# Editing a nanobody against PupR

The target was PupR, or possibly one domain of it, from the Pseudomonas syringae group. The site comprised strands, a helix and loops, including the C-terminal stretch of the chain.

Target sequence: MLPGWRDDVLSAQNQPLGDFLRELGRYRPGLLRWEPALENLRVTGSFRLDNTDRVLSLLVASLPVEVQMRTRYWVTLAPRKNISTKNSA

Starting nanobody: EVQLVESGGGLVQAGESLRLSCAASGSVGEIEVMGWYRQPPGKQREGVAAIILDTLLIYAESVKGRFAISKANAKNTVYLQMNSLRPEDTAVYYCKVHDSRGDYWGQGTQVTVSS

All structures and outcomes here were computed from predicted interfaces, not measured. Numbering is sequential along each chain and follows no antibody scheme.

## Trial 1: A50Y, T55Y, L56N

Predicted binding strength for the A50Y, T55Y and L56N variant was lower than for the start. In the binder's CDR2, A50 had grazed target S62, T55 had paired backbones with target S46, and L56 had rested against target F20, G45 and S46. The variant could not be placed reliably, and no single edit could be blamed.

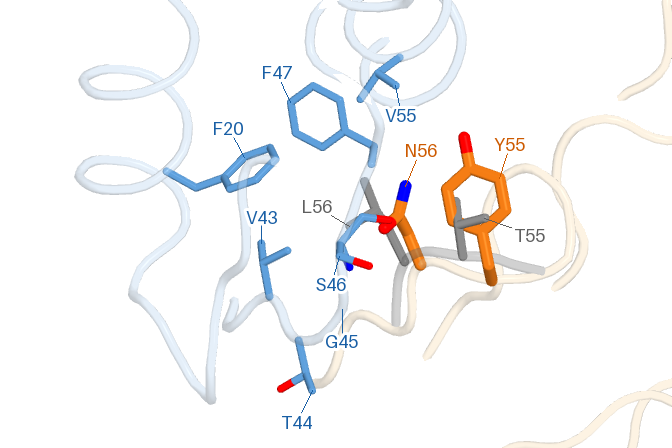
L56N and T55Y overlaid on the earlier pose near target F20, G45 and S46, with old side chains gray, new ones orange and target residues blue. Throughout, dashed lines are the polar contacts of just the one model drawn; the text counts only contacts that most of the models share.

## Trial 2: T55E, K96S, D103G

Adding T55E, K96S and D103G was expected to weaken binding. Binder T55 had bonded to the backbone of target S46 and binder K96 to that of target A61, while binder D103 had skimmed target A61 and K86. The new pose was uncertain, leaving the cause open.

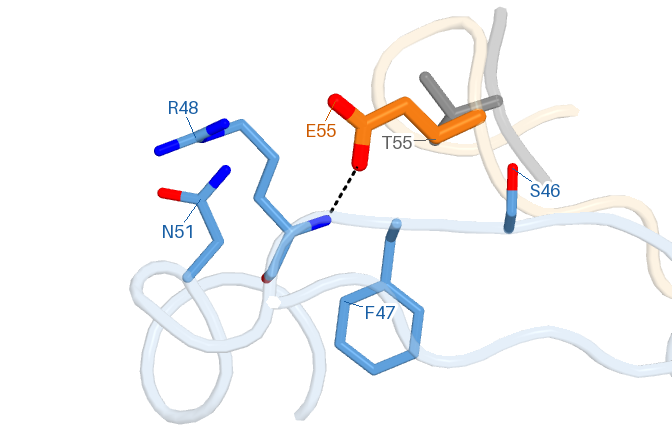
T55E with target S46, F47, R48 and N51.

## Trial 3: L53I, T55Y, K96I

The complex bearing L53I, T55Y and K96I was predicted to be looser than the starting one. Binder L53 had leaned on target R54 and L58, while binder T55 and K96 had supplied hydrogen bonds. An isoleucine side chain cannot donate one as lysine does, but without a trustworthy pose that explanation remained a guess.

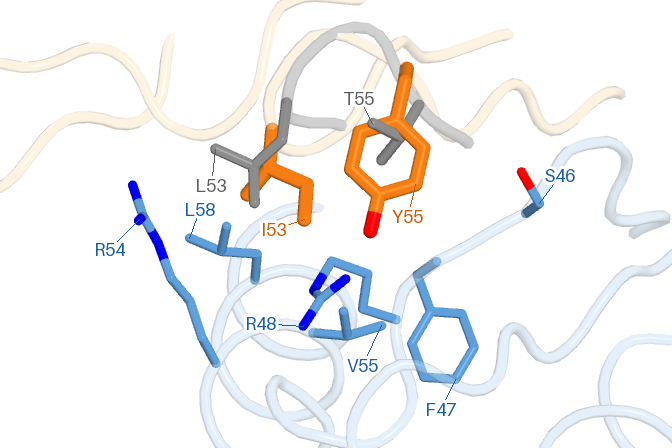
T55Y and L53I overlaid on the earlier pose near target S46, R54 and L58.

## Trial 4: A50H

Computed binding strength for A50H seemed level with the start. Alanine had only brushed target S62, whereas histidine reached target L63. There was apparently room for a ring, but little to gain from it.

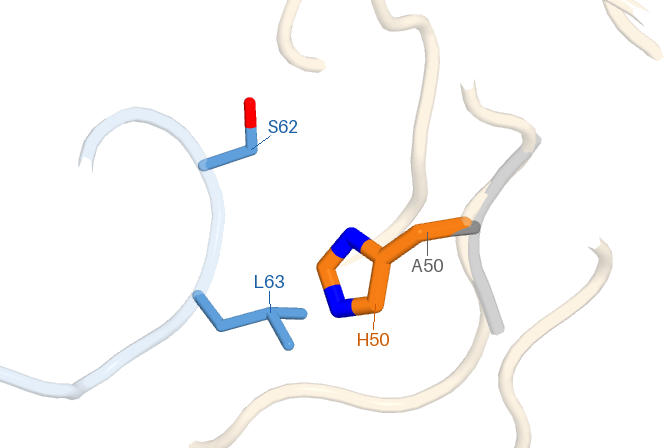
A50H with target S62 and L63.

## Trial 5: Y59G

Adding Y59G was predicted to leave binding about the same. Glycine kept tyrosine's backbone hydrogen bond with target R42, suggesting that the main chain mattered more than the ring in this pose.

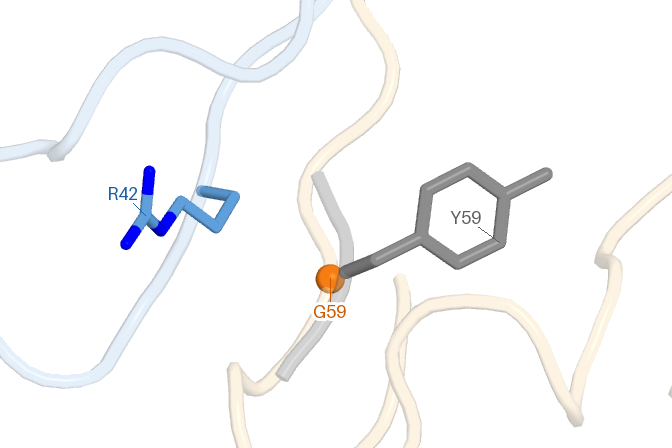
Y59G with target R42.

## Trial 6: H98W

The modelled complex bearing H98W was likely looser than the starting one. This CDR3 histidine had sat against A61 on the target helix. Tryptophan may have been too bulky, though no dependable pose emerged to show it.

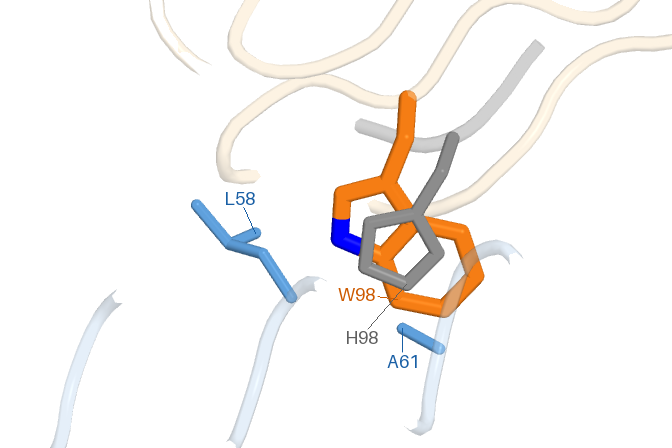
H98W with target L58 and A61.

## Trial 7: T55V

Predicted binding strength for T55V roughly matched the start. Valine, shaped like threonine, kept the backbone bond with target S46, so the hydroxyl appeared dispensable.

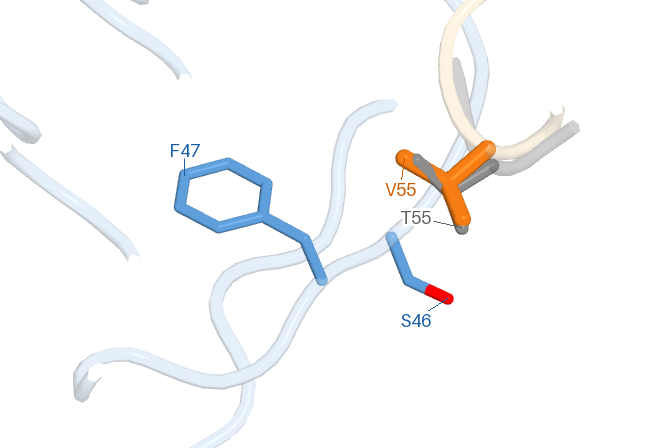
T55V with target S46 and F47.

## Trial 8: L53I

Adding L53I alone was expected to make little difference to binding. Leucine had touched target R54 and L58, and isoleucine retained L58. This tolerance suggested that trial 3 had suffered from its other edits or from their combination.

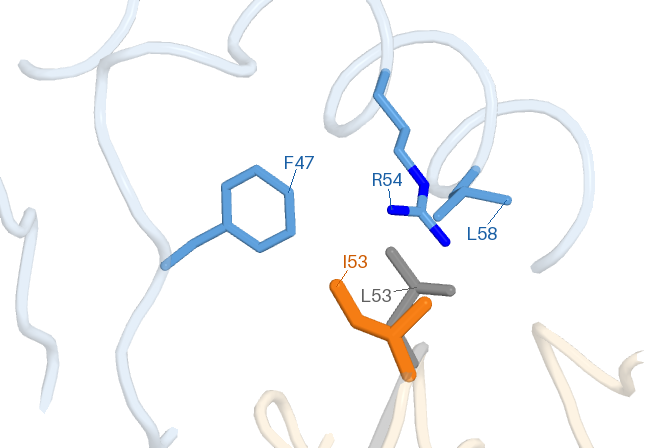
L53I with target F47, R54 and L58.

## Trial 9: L56W

The complex bearing L56W was predicted to be about as tight as the starting one. Leucine had met target F20, G45 and S46. Tryptophan lay against target S46, F47, V55 and L58 and hydrogen-bonded to the S46 backbone. However, binder T55 lost its backbone bond to target S46 and binder L53 left target R54, perhaps cancelling the gains.

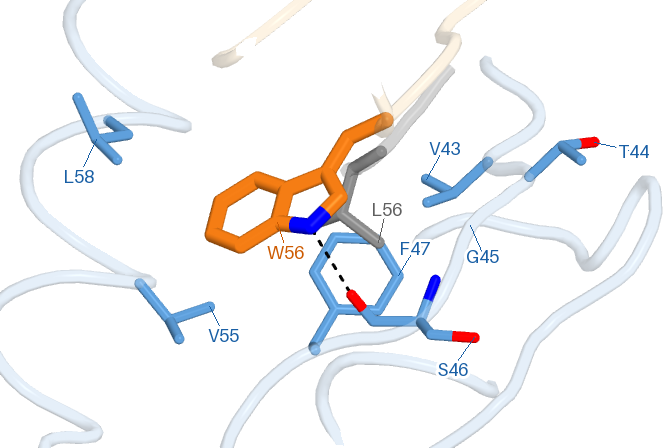
L56W with target S46, F47, V55 and L58.

## Trial 10: L57Q

Computed binding strength for L57Q seemed level with the start, which remained the best design so far. Like leucine, glutamine paired backbones with target T44, an interaction that does not directly involve the side chain.

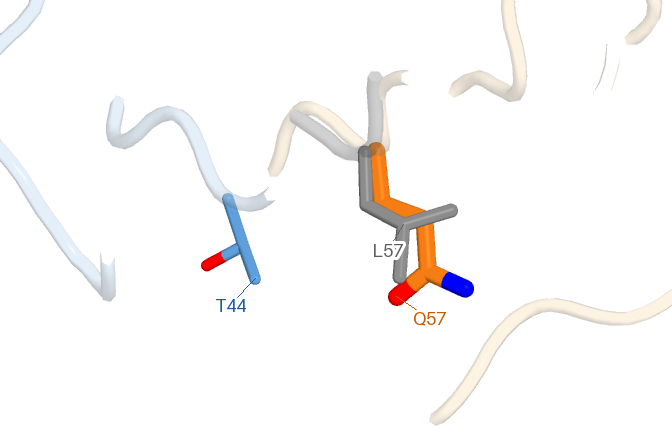
L57Q with target T44.

## Trial 11: L57W

Adding L57W was predicted to tighten binding. Tryptophan preserved the backbone bond with target T44 and also settled against that residue. Its broad, flat ring probably covered strand surface that leucine and glutamine had not. The edit was carried forward.

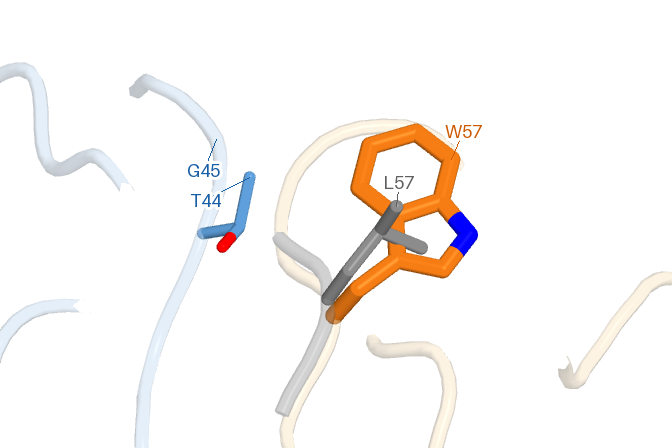
L57W with target T44 and G45.

## Trial 12: V28I, L56S, D103G

The modelled complex bearing V28I, L56S and D103G was likely tighter than with the best design so far. Binder L56 had rested on target F20, G45, S46 and F47, whereas the small, polar serine hydrogen-bonded to the backbone of target R48. Binder D103 had hardly reached target A61, whereas glycine paired backbones with target S88. Binder position 28 made no lasting contact before or after.

The pose also shifted. Binder W57 now paired with target S46, further along the strand, and binder I52 reached target R54, while binder E32 and V33 drew away from target L58. All three edits were kept, with no way to divide the credit.

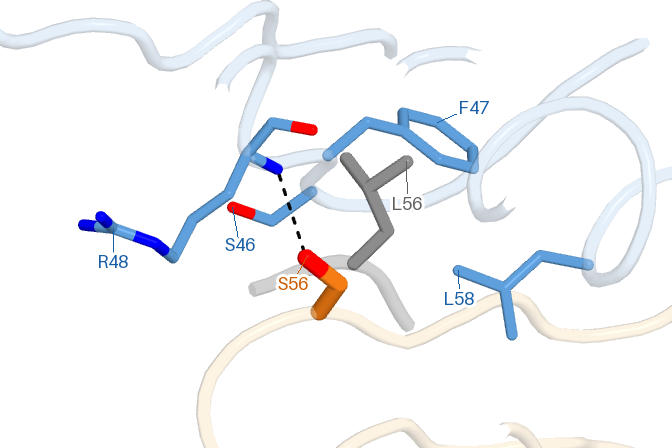
L56S near target S46, F47 and R48, with the old binder overlaid on the new pose.

## Trial 13: L53F, I58A, G102N

Predicted binding strength for the L53F, I58A and G102N variant was far lower than for the best design so far. Binder L53 and G102 had only grazed target R54 and S88, respectively, but binder I58 had nestled among target F47, L58, L59 and S62. Alanine plausibly left that largely hydrophobic pocket empty, although the edit was not isolated and the pose was unresolved.

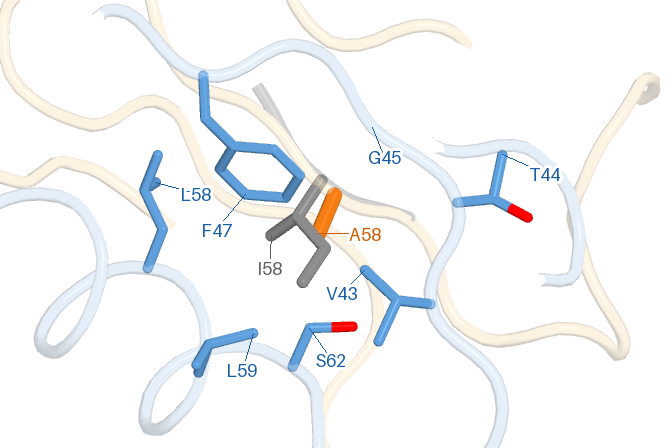
I58A overlaid on the earlier pose near target F47, L58, L59 and S62.

## Trial 14: W57L

The reversion W57L was expected to weaken binding. Tryptophan had covered target G45 and S46 and bonded to the S46 backbone. With leucine, the pose shifted and the backbone bond returned to target T44, suggesting that the ring helped hold the newer strand alignment.

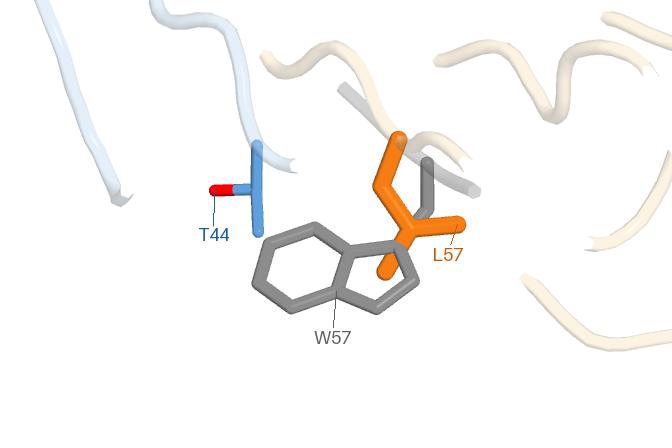
W57L near target T44, with the old binder overlaid on the new pose.

## Trial 15: G103L

The complex bearing G103L was predicted to be looser than with the best design so far. Leucine kept the backbone pairing with target S88 but lost glycine's additional hydrogen bond to that residue. Glycine's flexibility may have allowed a closer fit.

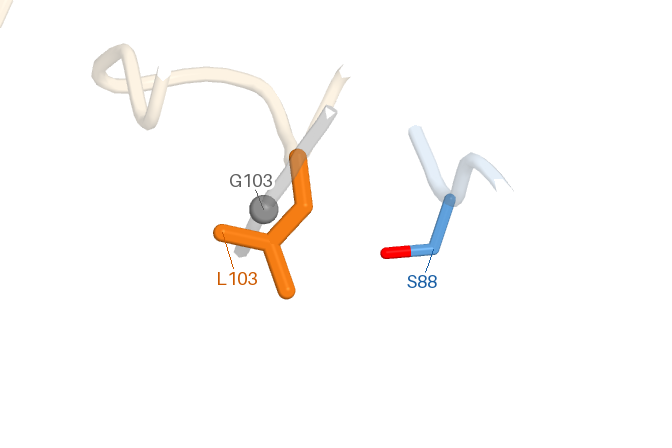
G103L with target S88.

## Trial 16: I58L

Computed binding strength for I58L was far lower than for the best design so far. Isoleucine had fitted among target F47, L58, L59 and S62, and the variant had no reliable placement. Since leucine has the same size and similar hydrophobicity, isoleucine's branching close to the backbone probably mattered.

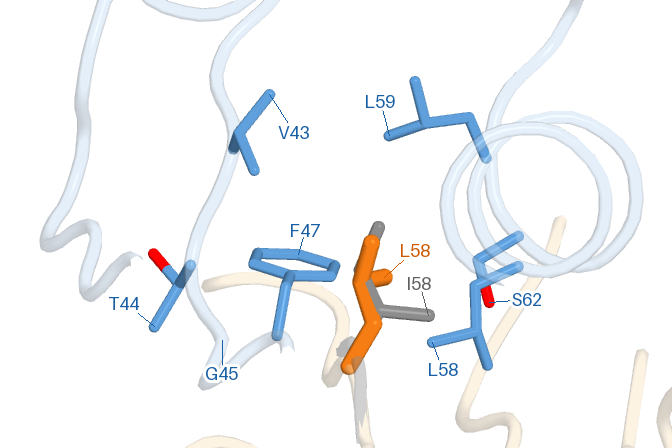
I58L with target F47, L58, L59 and S62.

## Trial 17: I52T

Adding I52T was predicted to make binding far tighter. Threonine kept isoleucine's contacts with target R54 and L58. Nearby, binder D54 gained a salt bridge with target R54 and contact with target R48, which binder T55 left. The smaller, more polar threonine may have let the loop bring its aspartate to these arginines, outweighing a close approach to the like-charged target D50. The edit was carried forward.

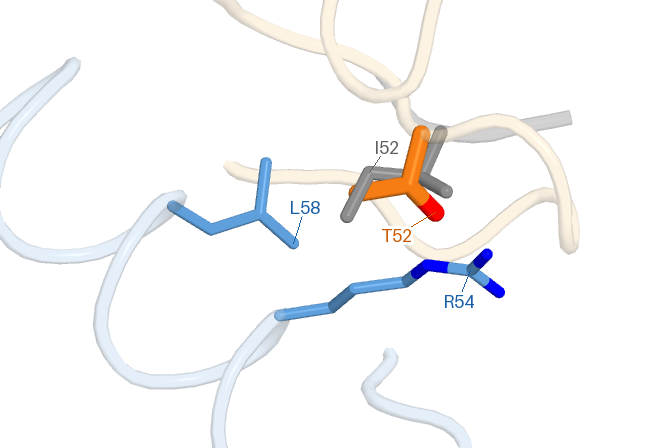
I52T with target R54 and L58.

## Trial 18: W57F

The modelled complex bearing W57F was likely about as tight as with the best design so far. Phenylalanine reproduced tryptophan's contacts with target G45 and S46, including the backbone bond, so a smaller aromatic ring seemed sufficient. Tryptophan was retained.

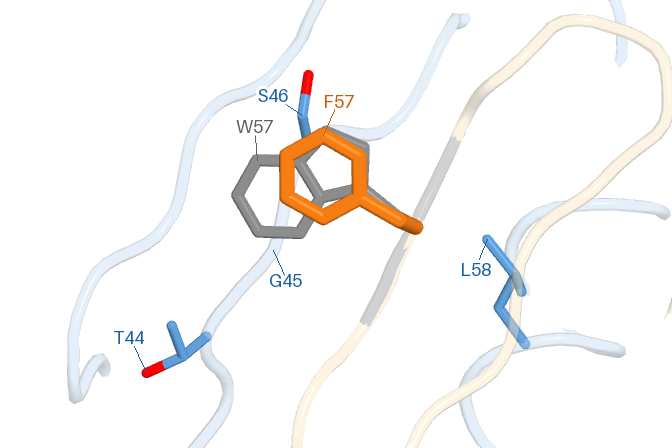
W57F with target T44, G45 and S46.

## Trial 19: V33L

Predicted binding strength for V33L was higher than for the best design so far. This CDR1 valine had only skimmed target S57 and L58. The longer leucine rested against target L58, apparently restoring hydrophobic contact lost in trial 12. The edit was kept.

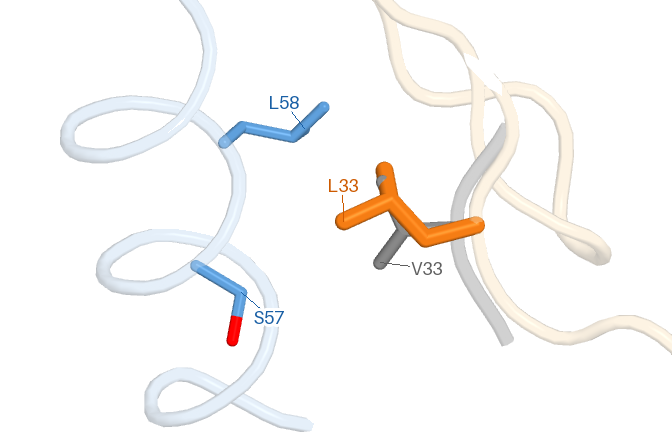
V33L with target S57 and L58.

## The design with V28I, V33L, I52T, L56S, L57W and D103G

The best design overall carried these six edits. It had a confidently modelled interface and was predicted to bind far better than the start.

Final sequence: EVQLVESGGGLVQAGESLRLSCAASGSIGEIELMGWYRQPPGKQREGVAAITLDTSWIYAESVKGRFAISKANAKNTVYLQMNSLRPEDTAVYYCKVHDSRGGYWGQGTQVTVSS

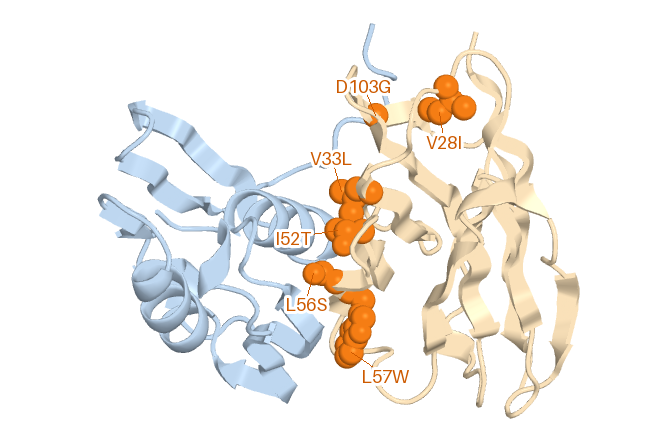
The whole final complex, with the target pale blue, the binder pale orange and side chains that differ from the start as orange spheres.

## What this target wants from a binder

The predictions favored a CDR2 paired with the target strand, with binder positions 57 and 59 bonded through their backbones to target S46 and T44. They preferred an aromatic ring at binder 57 over target G45 and S46, and isoleucine at binder 58 among target F47, L58, L59 and S62.

Along the helix, they favored leucine at binder 33 against target L58, and threonine at binder 52, accompanied by a salt bridge from binder D54 to target R54. Serine at binder 56 bonded to the target R48 backbone, though its benefit was never isolated. The target's C-terminal stretch was held by glycine at binder 103 and by unedited framework residues, notably W105.

In this pose, the predictions argued against leucine at binder 57, 103 and especially 58. In the starting pose, they disfavored H98W and the combinations containing T55Y or T55E, while the extra bulk of A50H or L56W brought new contacts without a predicted gain.